The target is a cupin type-2 domain-containing protein from Anaerolineae, possibly just one domain of the full protein. Its site spans strands and neighbouring loops, rich in charged side chains, and the binder is an antibody Fv.

Target: MKESEVMIKTETVRVRIMSLEPRETADWHYHTEVTDDIFCLTGTIMVRMKEPDEAVELTPGKRCRIKPRRTHQLENPDEETATYLLIQGVGKYDFNVAGI

Starting antibody: VH: EVQLQESGPSLVKPSQTLSLTCSVTGDSITSRYWSWIRKFPGNKLEYMGYITHKGDTYYHPSLKSRISITRDTSKNQHYLQLSSVTTEDTATYYCANHPGVYWGEGTLVTVSA VL: DIVLTQSPATLSVTPGDSVSLSCRASQSIVLALHWYQQKSHESPRLLIKYAYILESGIPSRFSGSGSGTDFTLSINSVETEDFGMYFCQQRDQKHQTFGGGTKLEIK

Structures and outcomes here are computed, not measured, with each change judged by how a model rates the predicted interface. Numbering runs sequentially along each chain. Antibody residues are marked heavy or light, and unmarked ones belong to the target. Each mutant is built on and compared with the best design so far, the incumbent.

What does heavy Y33E + light Y50E do? Heavy Y33, in CDR-H1, packs against P22, R23 and E79 and hydrogen-bonds to the P22 backbone. Light Y50, in CDR-L2, rests on M46 and R48 and hydrogen-bonds to E75.

Prediction: The pair is severely damaging, leaving no reliable pose. Both swaps trade a ring for negative charge near a target glutamate, so either could be responsible.

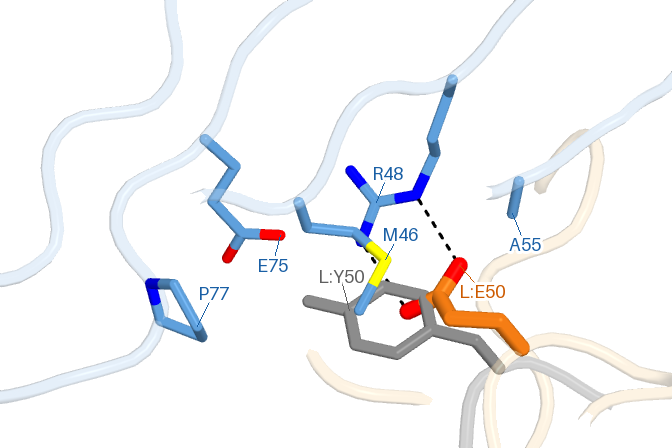
Light Y50E near M46, R48 and E75, with the old side chain gray, the new one orange and target residues blue. Each close-up shows one of several predicted models, with close polar atoms joined by dashes; the discussion ignores those that don't recur across predictions.

What about light Y50D alone, putting aspartate where tyrosine meets M46, R48 and E75?

Prediction: This too is severely damaging, and the model cannot settle on a pose. Aspartate probably covers too little surface and may repel E75.

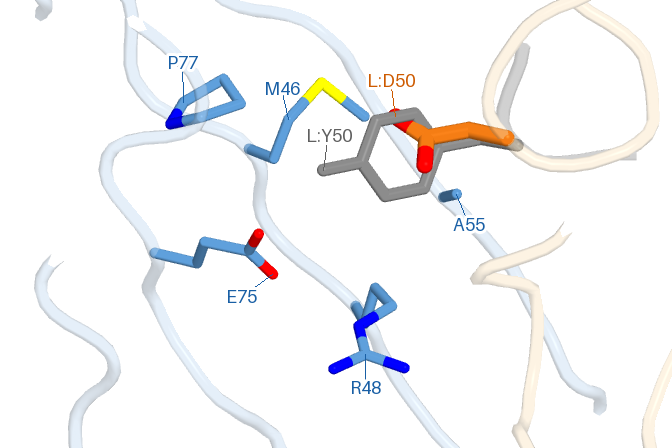
Light Y50D, overlaid on the incumbent's pose, beside M46, R48 and E75.

How does light Y50V, a small hydrophobic side chain against the same patch, fare?

Prediction: It is highly damaging, again without a dependable pose. Valine is neutral, so charge cannot be the whole story; tyrosine's reach and hydroxyl likely matter.

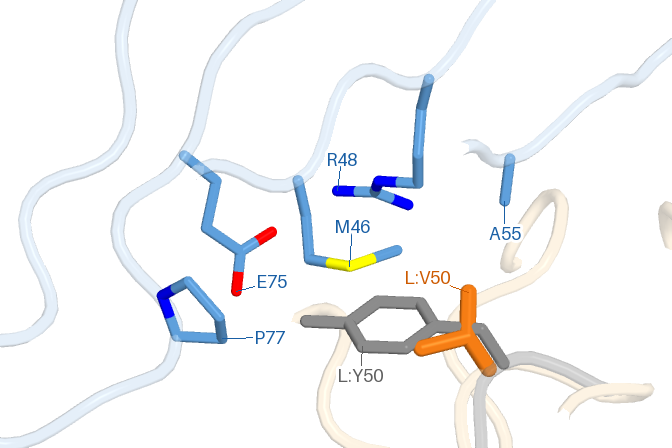
Light Y50V, overlaid on the incumbent's pose, near M46, R48 and E75.

What happens with heavy R32K + heavy Y33V? The CDR-H1 arginine forms a salt bridge with E79, while the tyrosine touches P22, R23 and E79.

Prediction: The pair is tolerated, about level with the incumbent, which stays. The lysine packs on E79 without the bridge, and the valine touches R23 and makes a backbone hydrogen bond to E79. New polar links from heavy H53 and heavy K54 to E21 may offset the losses.

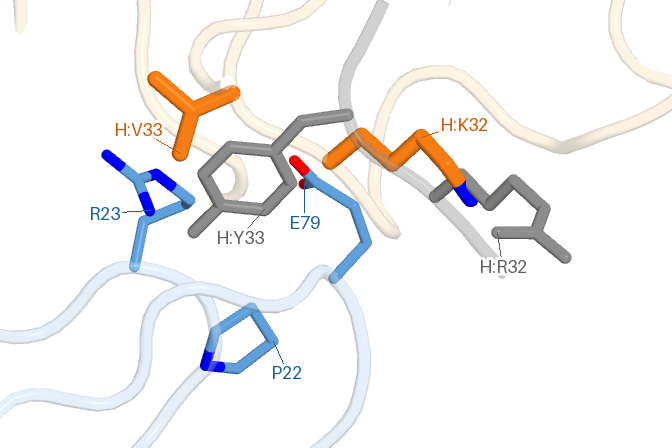
Heavy R32K + heavy Y33V with P22, R23 and E79.

And heavy H98G + light D92E? The CDR-H3 histidine packs against and hydrogen-bonds to R23, and the CDR-L3 aspartate pairs with R48.

Prediction: The combination is advantageous and becomes the incumbent. The glycine only grazes R23 and E79, and heavy Y33 stops packing on P22, while the glutamate keeps the R48 salt bridge and reaches I100. Extra reach or a less crowded loop could help, but neither swap is isolated.

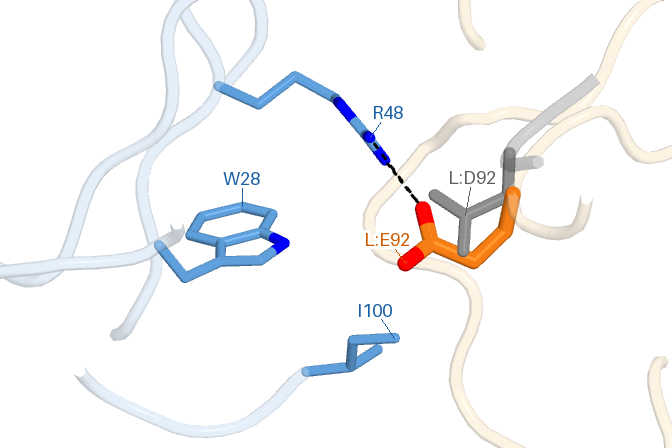
Light D92E with W28, R48 and I100.

What comes of light I29M + light I53T? The first isoleucine, in CDR-L1, hydrogen-bonds to R48 through its backbone; the second, in CDR-L2, leans on M46.

Prediction: Together they are damaging. The methionine loses that bond and merely brushes D53, and the threonine finds no lasting partner. Framework residues light S67 and light G68 also release D53, suggesting a local shift.

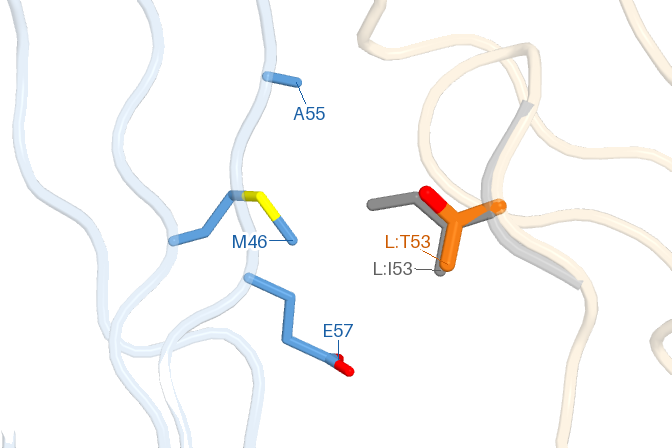
Light I53T near M46, A55 and E57.

How about light L31M, where the CDR-L1 leucine lies across D53, E54 and A55?

Prediction: This swap is advantageous and is carried forward. Methionine covers E54 and A55, light V30 picks up D53, light I53 reaches E57, and the heavy G98 backbone bonds to R23, though light E92 leaves I100. A flexible, unbranched chain may let the interface settle more comfortably.

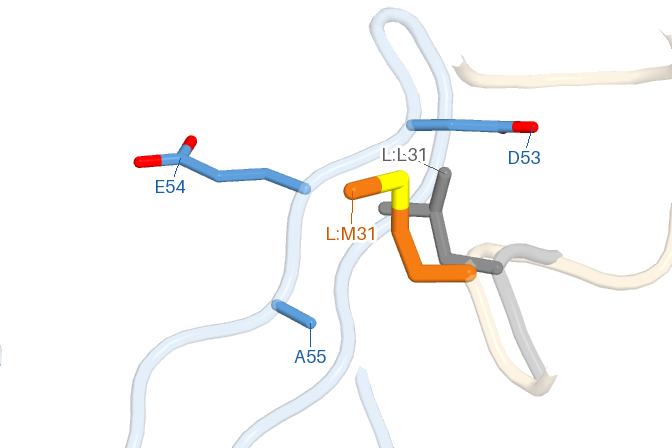
Light L31M beside D53, E54 and A55.

What does light Y50L do? The tyrosine now packs on M46, R48, E75 and P77 and still hydrogen-bonds to E75.

Prediction: Leucine is severely damaging, with no convincing pose. Even a larger hydrophobic chain apparently cannot replace a flat ring with a polar tip.

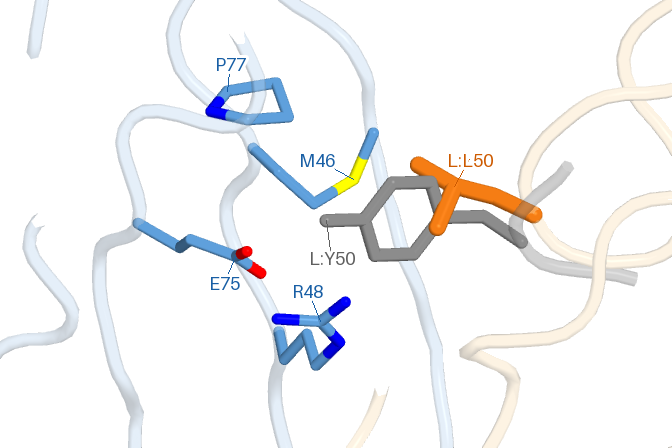
Light Y50L among M46, R48, E75 and P77.

What about light S28N + light Y50R? The CDR-L1 serine only skims D53, while the tyrosine covers the patch around E75.

Prediction: The mutant is highly damaging and has no reliable pose. Arginine might pair with E75 but would also sit near R48. Earlier mutants make tyrosine loss the likelier cause.

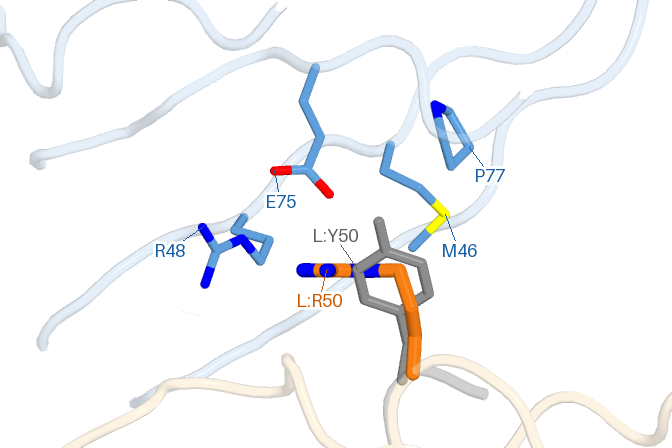
Light Y50R, overlaid on the incumbent's pose, with M46, R48, E75 and P77.

How does heavy N97D fare? This CDR-H3 asparagine packs against E79 and hydrogen-bonds to it.

Prediction: The swap is severely damaging. Aspartate holds no steady contact, the bridge from heavy R32 to E79 breaks, and R23 loses its bond to heavy G98 and its packing with heavy P99. Replacing a hydrogen-bond donor with an acid probably repels E79.

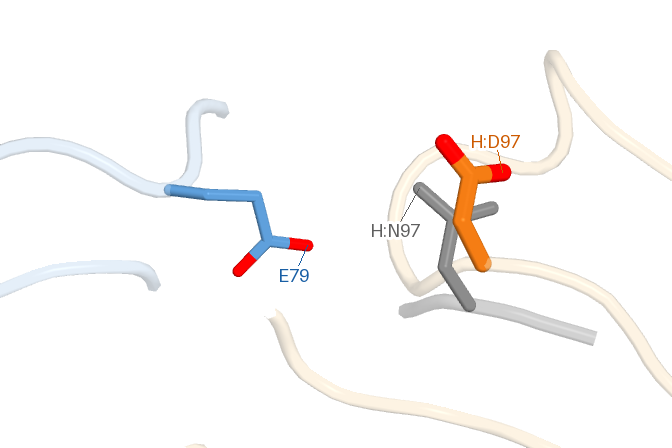
Heavy N97D next to E79.

What follows from light Y52F + light I53K? In CDR-L2, the tyrosine hydrogen-bonds to the A55 backbone and the isoleucine packs on M46 and E57.

Prediction: The pair is strongly damaging. Lysine gains a salt bridge to E57 but leaves M46, phenylalanine has no stable contact, and light Y50 slips off R48. The new bridge seemingly cannot repay the lost hydroxyl and packing.

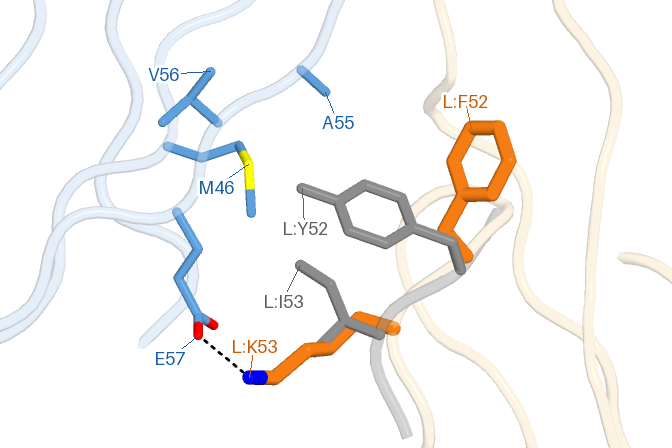
Light Y52F + light I53K with M46, A55 and E57.

And heavy Y33Q? In the incumbent, this tyrosine packs on R23 and bonds to E79 through its backbone.

Prediction: Glutamine is advantageous and joins the incumbent. It makes the same contacts, so they do not explain the gain. As with the earlier valine, the ring appears dispensable here.

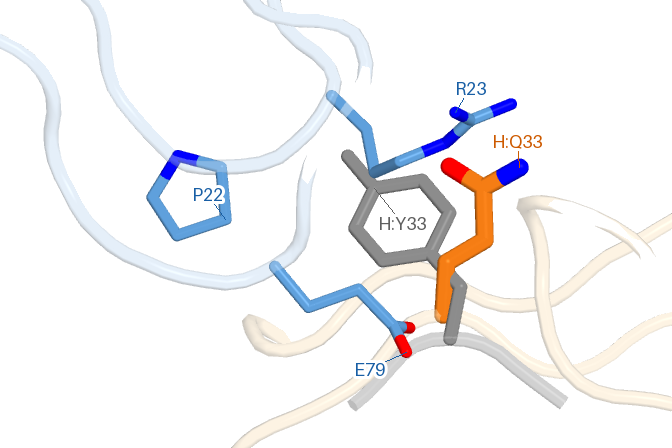
Heavy Y33Q near P22, R23 and E79.

What does heavy P99A do to a CDR-H3 proline that rests against R23 and E79?

Prediction: It is damaging. Alanine and heavy G98 both gain backbone hydrogen bonds to E79, but the packing disappears. Proline's ring and rigidity may be worth more than those bonds.

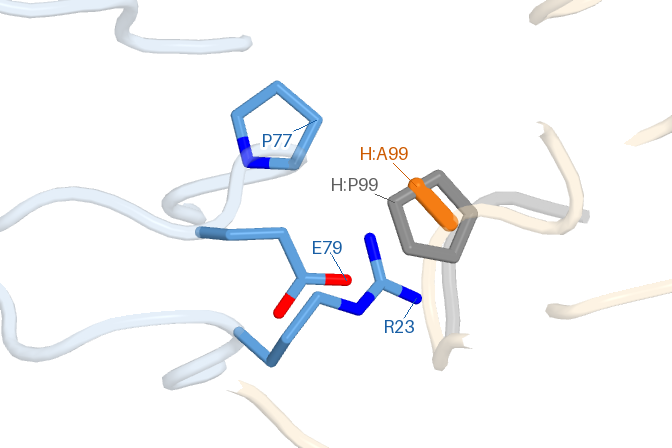
Heavy P99A with R23, P77 and E79.

What about heavy G98Q, where glycine's backbone hydrogen-bonds to R23?

Prediction: This is damaging as well. Glutamine also bonds to R23 and heavy Q33 gains a bond to the P22 backbone, but light E92 loses one to W28. A larger residue may nudge the loop and its neighbours out of place.

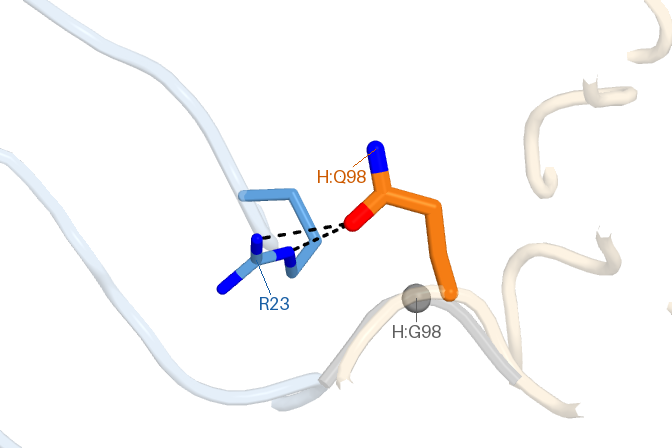
Heavy G98Q beside R23.

How does heavy P99V + light Y50T turn out? The proline touches R23 and E79; the tyrosine spans M46, R48, E75 and P77.

Prediction: The combination is severely damaging. Valine keeps only E79 and threonine only M46. Both positions have suffered from single swaps, so both may contribute.

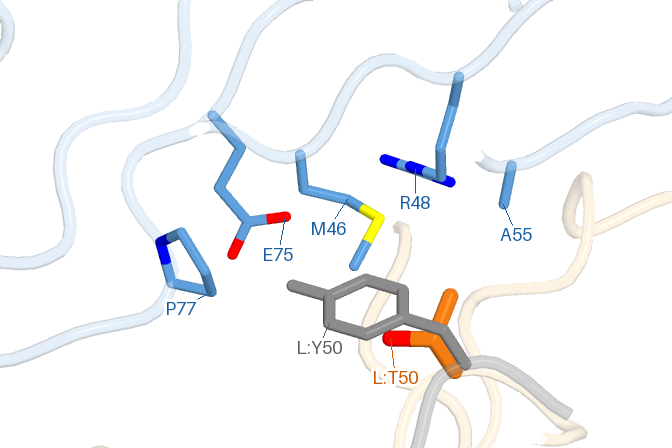
Light Y50T near M46, R48, E75 and P77.

What happens with heavy R32N + light E92N? The arginine bridges to E79, while the glutamate bridges to R48 and hydrogen-bonds to W28.

Prediction: The pair is highly damaging. The heavy asparagine just packs on E79, and the light one hydrogen-bonds to R48 but not W28. Losing both charge pairs is a plausible cause, though their shares are unknown.

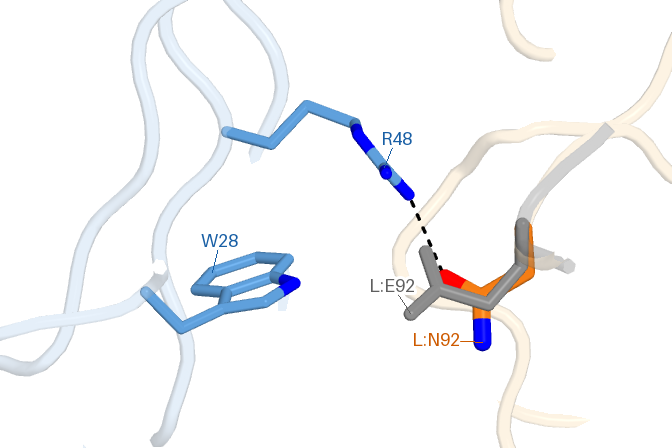
Light E92N with W28 and R48.

What about light I29Y, at the isoleucine whose backbone bonds to R48?

Prediction: Tyrosine is severely damaging, leaving no trustworthy pose. Since the methionine mutant also lost this bond, isoleucine may hold CDR-L1 in the shape that presents it.

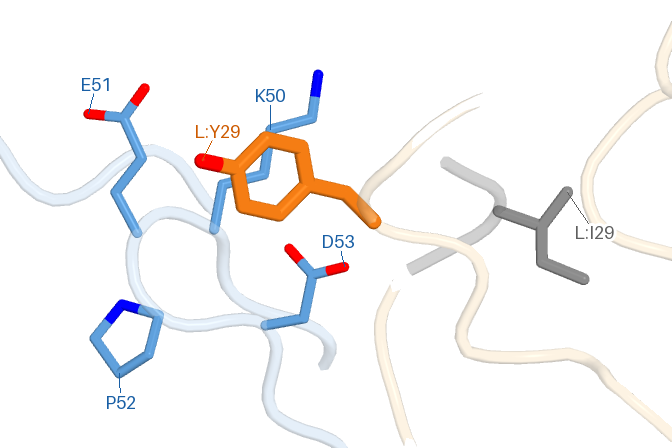
Light I29Y, overlaid on the incumbent's pose, near K50, E51, P52 and D53.

The best design carries heavy Y33Q + heavy H98G + light L31M + light D92E. Its predicted interface is confident and rates far above the starting one.

Final antibody: VH: EVQLQESGPSLVKPSQTLSLTCSVTGDSITSRQWSWIRKFPGNKLEYMGYITHKGDTYYHPSLKSRISITRDTSKNQHYLQLSSVTTEDTATYYCANGPGVYWGEGTLVTVSA VL: DIVLTQSPATLSVTPGDSVSLSCRASQSIVMALHWYQQKSHESPRLLIKYAYILESGIPSRFSGSGSGTDFTLSINSVETEDFGMYFCQQREQKHQTFGGGTKLEIK

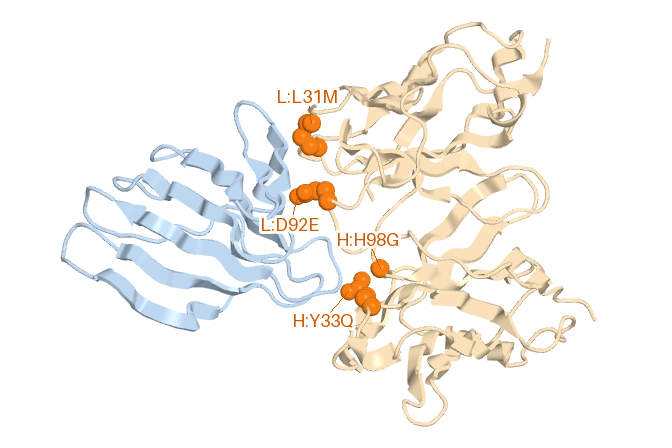
The whole final complex, with the target pale blue, the antibody pale orange and changed side chains as orange spheres.

So what does this target want? Above all, the predictions favor tyrosine at light 50, covering M46, R48 and P77 and bonding to E75. Around it, they favor isoleucine at light 29, whose backbone meets R48, and flexible methionine at light 31 over D53 to A55. With less certainty, since the swaps came in pairs, they favor tyrosine at light 52 for the A55 backbone, hydrophobic light I53 against M46, and an acid at light 92 facing R48.

Around R23 and E79, the modelled preference is for a neutral hydrogen-bond donor at heavy 97, glycine at heavy 98, proline at heavy 99 and glutamine at heavy 33. Heavy R32 supplies a salt bridge, though one mutant copes without it.

The predictions argue against replacing light Y50, placing an acid at heavy 97, adding bulk at light 29 or heavy 98, and giving up packing merely to gain a polar contact.